# Substitutions in a minibinder for a PaaX-like protein

The target is a PaaX-like C-terminal domain-containing protein.

Target sequence: MTWNQTHERYRLLNEAEAELRSGVARRLPWSPAHAEAFGTPERLAQALRHRWRIRFQAQLDPTLSQEEYEATFADLLADLAPLMGRIGTHEFREELADASA

Starting binder, the first reference: SVLEEIEPWINMSAELIADLRRFHKAALKKLKRERKAAEEAGREKEAKRIKRLEKQAEKREKRSIEMLQRALERAIRRILREAAAQ

Co-folded model of the target and the binder:
Amino acid sequence: MTWNQTHERYRLLNEAEAELRSGVARRLPWSPAHAEAFGTPERLAQALRHRWRIRFQAQLDPTLSQEEYEATFADLLADLAPLMGRIGTHEFREELADASA
Amino acid sequence: SVLEEIEPWINMSAELIADLRRFHKAALKKLKRERKAAEEAGREKEAKRIKRLEKQAEKREKRSIEMLQRALERAIRRILREAAAQ
């Protein structure tokens, strides 16, 4: 992967996250540039999920007091909530299909 | 569609639950190693402090998963409510 390809991937990832968090994008953005950088929408979603996991791991500390831990976790969920439903995989579970009836 | 709005929440929730379990399992393993090292060094107060942290970590895993599941339920109920209002 060239320097330009790495920089373009990073730029697209930052841009997608910002658009999803702000609400400008309601769905995972997808263009020819994304296909070149990530291959599939699933791989872009995986990259965004990986970023969230890194933030999650960096912010949670099991040595915090119970009050601090719960507040930190609630803040983490609130920070991630705008992205939760927009970057998931497109897989359908049988019980979810029944719920739509 | 309603299914298209709910499916990403279900999928992300499952992945985050798996992440929470891995996070707390790793934290618990590290704490157990530190407690055993303190016991071998004769540092009883430190070992007892770490044991309390181990118990806390187990409760936090369960609590964190519950908080995430409640957030998922609220999101799904909102989507269903908005669809029914149309």

All structures and changes in binding described here are predicted, not measured.

## L20->G

Would L20->G likely compromise the binder's hold on the target? Yes, the predicted hold weakens, so the reference stays. Neither version can be placed reliably on the target, so contacts offer no explanation. Glycine does remove a hydrophobic side chain, however, and tends to destabilize helices.

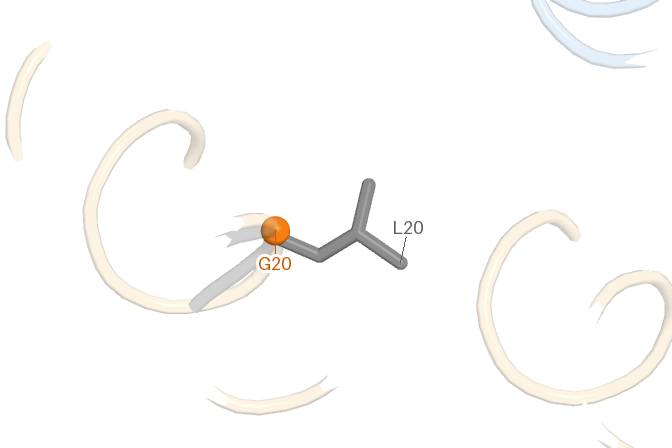
L20->G, with the old binder overlaid on the new pose, the old residue gray and the new orange; target residues, blue in close-ups, are too distant to appear. Throughout, dashed lines are the polar contacts of just the one model drawn; only those that persist from model to model count as bonds in the text.

## F23->L/L68->V

Tighter or looser binding after F23->L/L68->V? Far tighter, by prediction, and this mutant becomes the reference. The binder now adopts a well-defined pose. In its first helix, L23 grazes target F56, Q57, L60 and P62; in its second, V68 brushes target F73. Smaller hydrophobic side chains may let the helices settle against the target, though neither substitution can be credited alone.

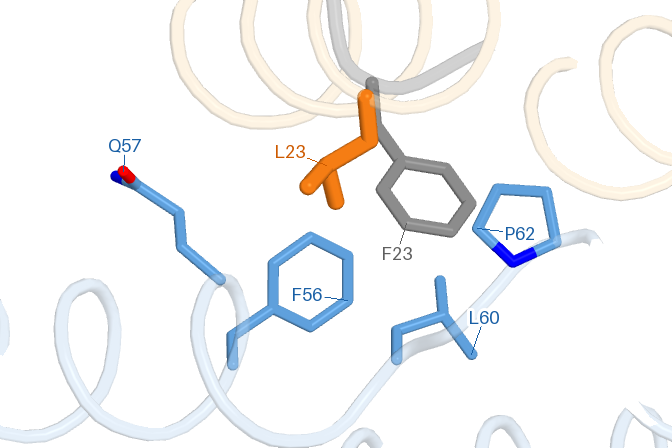
F23->L beside target F56, Q57, L60 and P62, with the old binder overlaid on the new pose.

## L20->K/L23->F

Would you expect L20->K/L23->F to help this binder engage the target? No, it is expected to hinder engagement severely, and is dropped. Binder L20 had rested against target F56 and F73. The mutant sits differently, with neither K20 nor F23 in lasting contact. A charge facing an aromatic patch and renewed bulk at position 23 could both contribute.

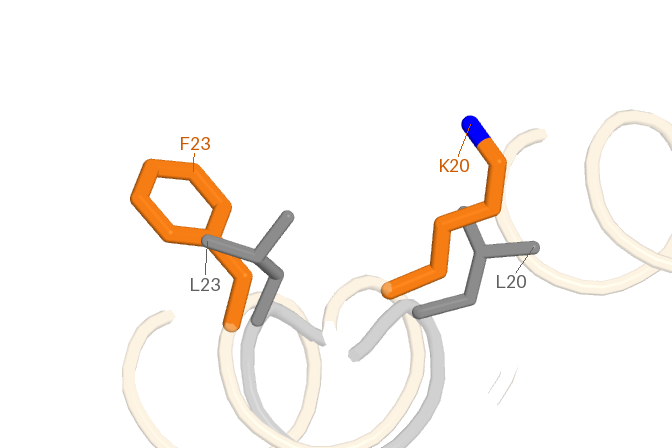
L20->K/L23->F, with the old binder overlaid on the new pose and no target residue near enough to draw.

## R22->K

Is binding impaired by R22->K? No, predicted binding is preserved, but without a gain the reference keeps R22. This first-helix arginine lies near the similarly positive target R53, whereas lysine makes no consistent contact. Any repulsion relieved seems minor.

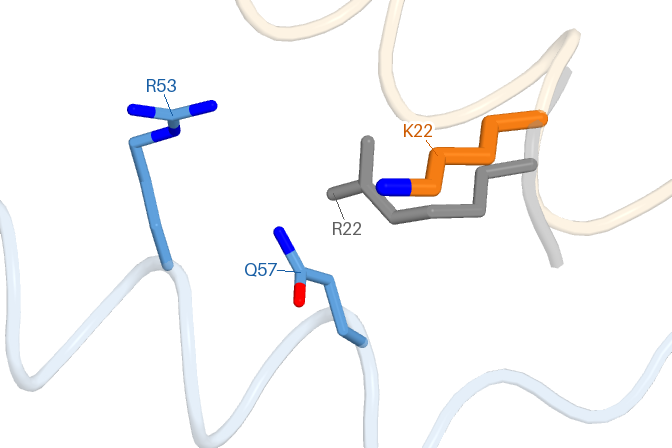
R22->K near target R53 and Q57.

## L31->S/R60->N

Would L31->S/R60->N hurt the binder's grip? No, the modelled grip improves, and both substitutions enter the reference. In the second helix, N60 retains arginine's hydrogen bonds to the backbone of target P62 and L64, loses those to S65 and Q66, and lies against Q66 and Y69. In the first, S31 gives up leucine's contact with target T63.

The pose shifts, bringing binder L53 against target T63, binder L23 against target P62 and binder L16 from target F56 to L80, while binder E15 loses its salt bridge to target R53. Compact asparagine may suit this target loop, but its effect cannot be separated from serine's.

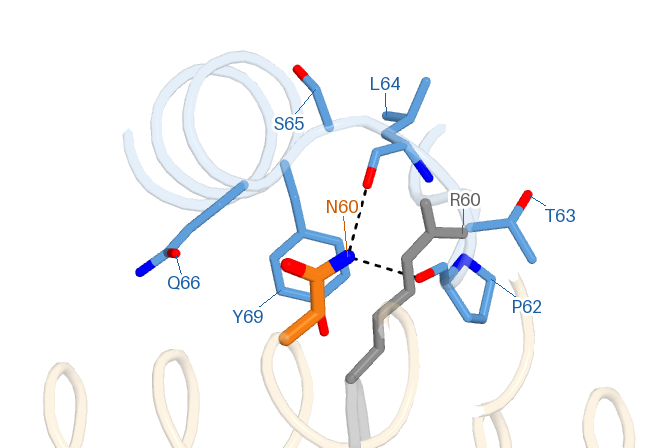
R60->N beside target P62, T63, L64, S65, Q66 and Y69.

## R63->E/A75->G

Which direction does binding move with R63->E/A75->G? Nowhere; the prediction stays about flat and the reference stands. Binder position 63 trades a salt bridge with target E70 for a like-charge encounter, and position 75 loses a backbone hydrogen bond to target E95. These second-helix contacts may be dispensable, or offset by the returning salt bridge between binder E15 and target R53.

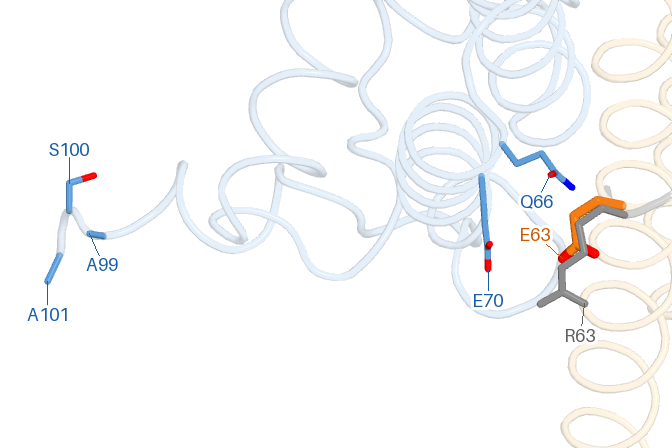
R63->E with target Q66, E70, A99, S100 and A101.

## N60->F/R78->K

Would N60->F/R78->K likely compromise the binder's hold? Yes, the computed hold loosens, and neither substitution is kept. Binder F60 lies against target P62, S65, Q66 and Y69, but its ring cannot supply asparagine's hydrogen bonds to the backbone. Binder K78 preserves the salt bridge to target E91. The missing hydrogen bonds are a plausible cost, although the pair does not isolate it.

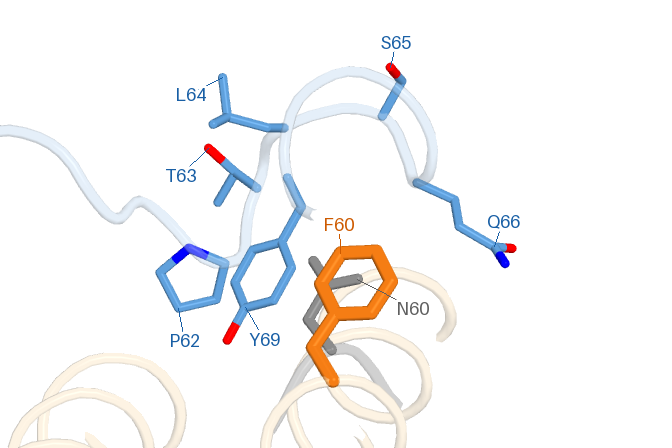
N60->F among target P62, T63, L64, S65, Q66 and Y69.

## L20->Y/H24->S

Tighter or looser binding after L20->Y/H24->S? Much looser in the model, so the reference is unchanged. Binder Y20 abandons leucine's partners, target F56 and F73, for L60 and Y69, hydrogen bonding to the latter. Binder S24 loses histidine's contacts with target P62 and Y69, including a hydrogen bond. Tyrosine's new bond apparently cannot repay the combined disruption.

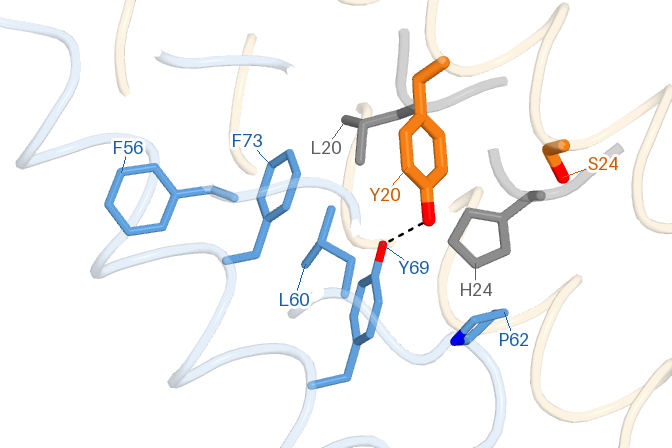
L20->Y/H24->S with target F56, L60, P62, Y69 and F73.

## S64->M

Would you expect S64->M to help engagement? No, it is predicted to hinder it, so serine stays. Binder S64, in the second helix, nestles against target Y69 and F73 and hydrogen bonds to Y69. Methionine touches both rings and reaches target E70, but the bond disappears and the pose shifts. This spot seems to prefer a small polar group.

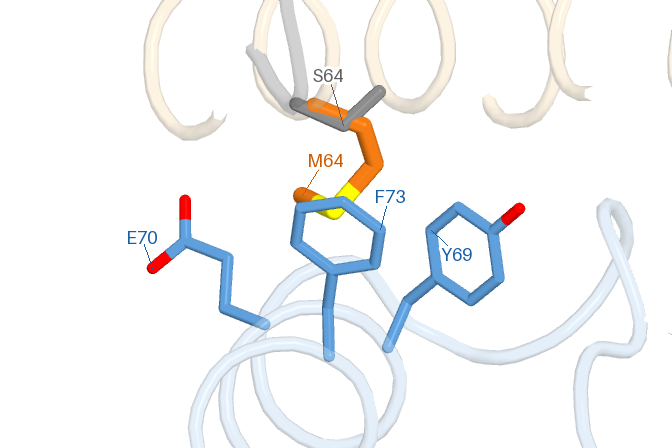
S64->M against target Y69, E70 and F73.

## S64->D

Is binding impaired by S64->D? Yes, predicted binding suffers greatly, and the mutant is discarded. It has no dependable pose to compare with serine's. Aspartate is fairly small, but would probably bury a negative charge beside target Y69 and F73, near the acidic E70.

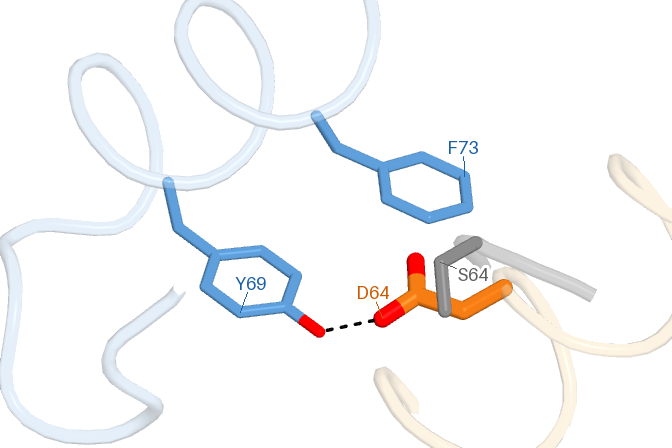
S64->D with target Y69 and F73.

## E5->R

Would E5->R hurt the binder's grip? No, binding is expected to hold steady, and the reference retains E5. That glutamate, early in the first helix, has no persistent target partner, while arginine forms a salt bridge with target E91. Such peripheral charge pairs often add little, since water competes for both partners.

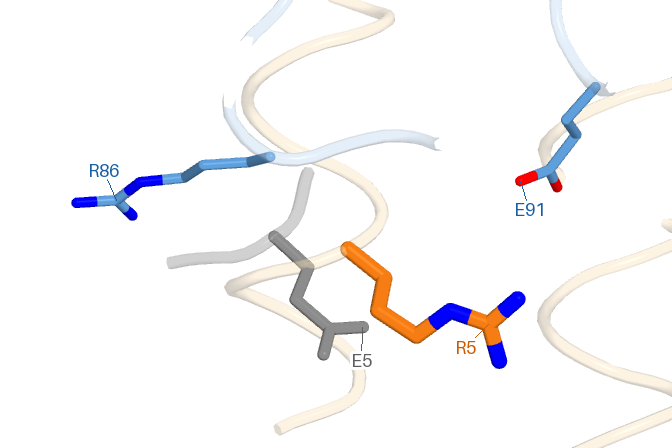
E5->R near target R86 and E91.

## E5->N/L20->F

Which direction does binding move with E5->N/L20->F? Sharply downward in the prediction, so the pair is set aside. Binder position 5 still has no regular partner, and F20 meets target F56 and F73 as leucine does. Nearby, binder L16 and D19 lose touch with target L80 and F56, respectively. The ring may be too bulky, but it is not tested alone, and the contacts only partly explain so large a drop.

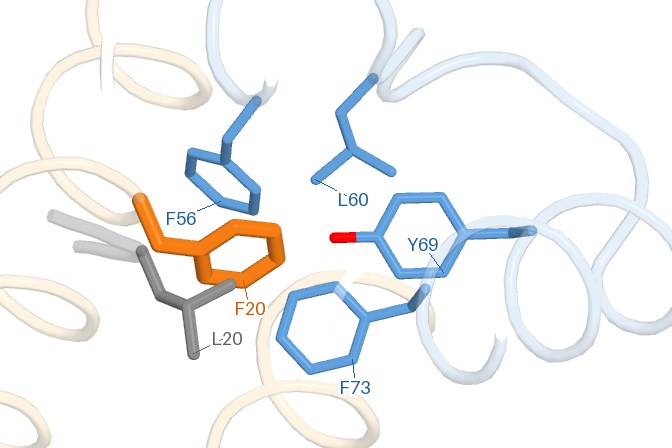
L20->F among target F56, L60, Y69 and F73.

## M12->F/R70->E

Would M12->F/R70->E likely compromise the hold? Unlikely; the modelled hold stays about the same, and the reference remains. In the first helix, F12 keeps methionine's contact with target M84 and exchanges F92 for R49 and L80, suggesting room for either hydrophobic shape. Binder position 70 makes no lasting contact with either charge.

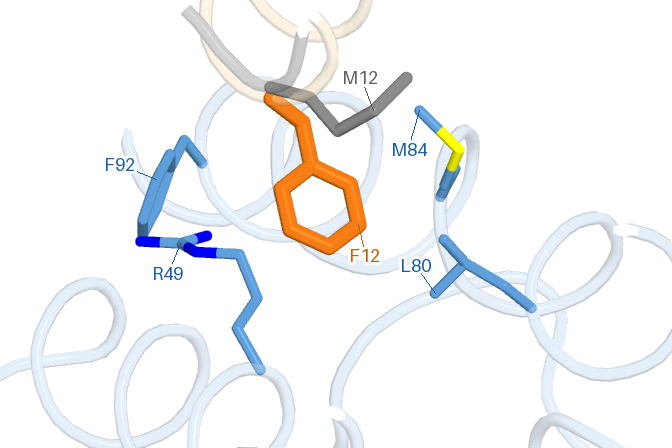
M12->F with target R49, L80, M84 and F92.

## N60->Y

Tighter or looser binding after N60->Y? Looser, as computed, so asparagine stays. Binder Y60 hydrogen bonds to the backbone of target L64 and Q66 instead of P62 and L64. The pose shifts, and binder D19 and L20 part from target F56. Together with the phenylalanine mutant, this suggests that a large ring fits the loop less well than asparagine, even when it can hydrogen bond.

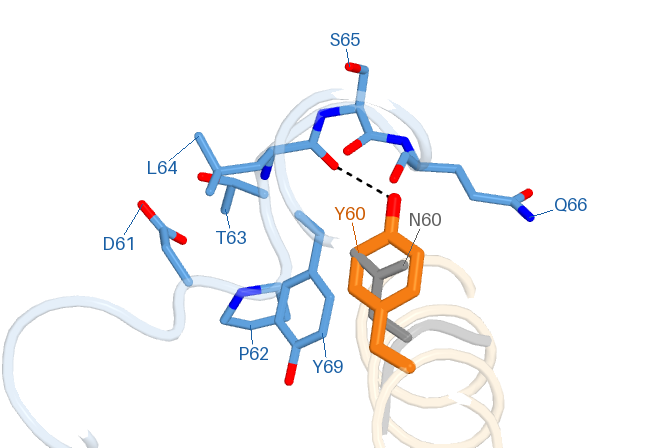
N60->Y beside target D61 through Q66 and Y69.

## E5->D

Would you expect E5->D to help engagement? No, predicted engagement seems unaffected, and the substitution is not adopted. The shorter acid only skims target T89. As with arginine, binder position 5 appears to matter little.

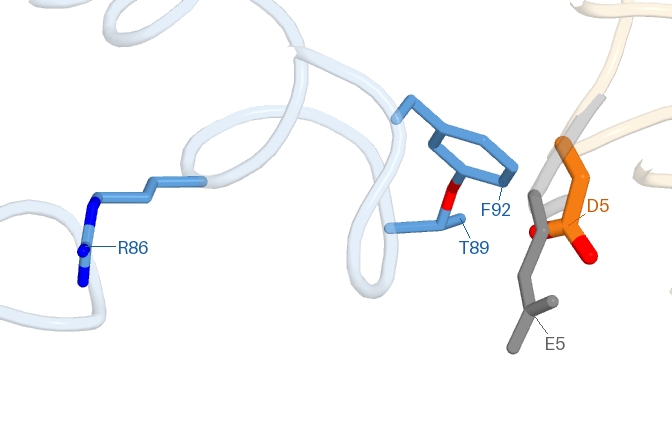
E5->D near target R86, T89 and F92.

## D19->W

Is binding impaired by D19->W? Not at all; predicted binding is enhanced, and this mutant becomes the reference. In the first helix, D19 forms a salt bridge with target R53 and touches F56. Tryptophan instead spreads across target W52, R53, F56, Q57 and L60. As the pose shifts, binder P8, W9 and M12 gain contacts, while binder L16 leaves target L80 and binder L20 leaves target F56. Covering this largely hydrophobic stretch of helix probably outweighs the lost salt bridge.

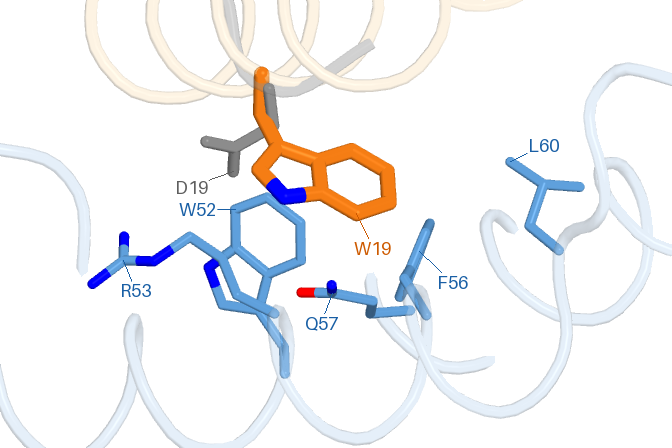
D19->W with target W52, R53, F56, Q57 and L60, the old binder overlaid on the new pose.

## The design and its interface

The best design overall carries D19->W/F23->L/L31->S/R60->N/L68->V and is predicted to bind far better than the start, with a confidently modelled interface.

Final sequence: SVLEEIEPWINMSAELIAWLRRLHKAALKKSKRERKAAEEAGREKEAKRIKRLEKQAEKNEKRSIEMVQRALERAIRRILREAAAQ

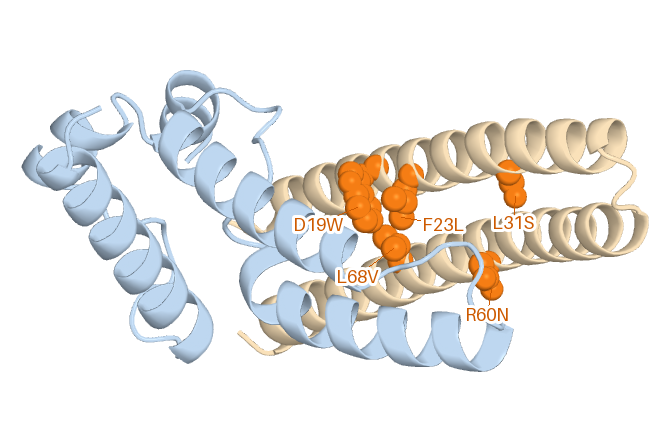
The whole final complex, with the target pale blue, the binder pale orange and side chains that differ from the start as orange spheres.

The predictions favor a binder that covers the target's W52, F56, L60 and F73 with carefully sized hydrophobic groups. On the binder, that means a broad tryptophan at 19, leucine at 20, and the modest L23 and V68, whose benefit appears as a pair. Binder M12 and L16 extend this surface.

Around the target's P62 loop and Y69, they favor compact, neutral hydrogen-bonding side chains: binder N60 for the loop backbone and S64 for the tyrosine. Binder H24 also bonds to that tyrosine, though its contribution is not isolated.

They argue against glycine at binder position 20, and probably lysine or aromatic rings there, as well as large rings at 60 and methionine or aspartate at 64. The charge changes tried at 5, 63 and 70 make little predicted difference, so a close fit at the center looks more valuable than extra salt bridges at the rim.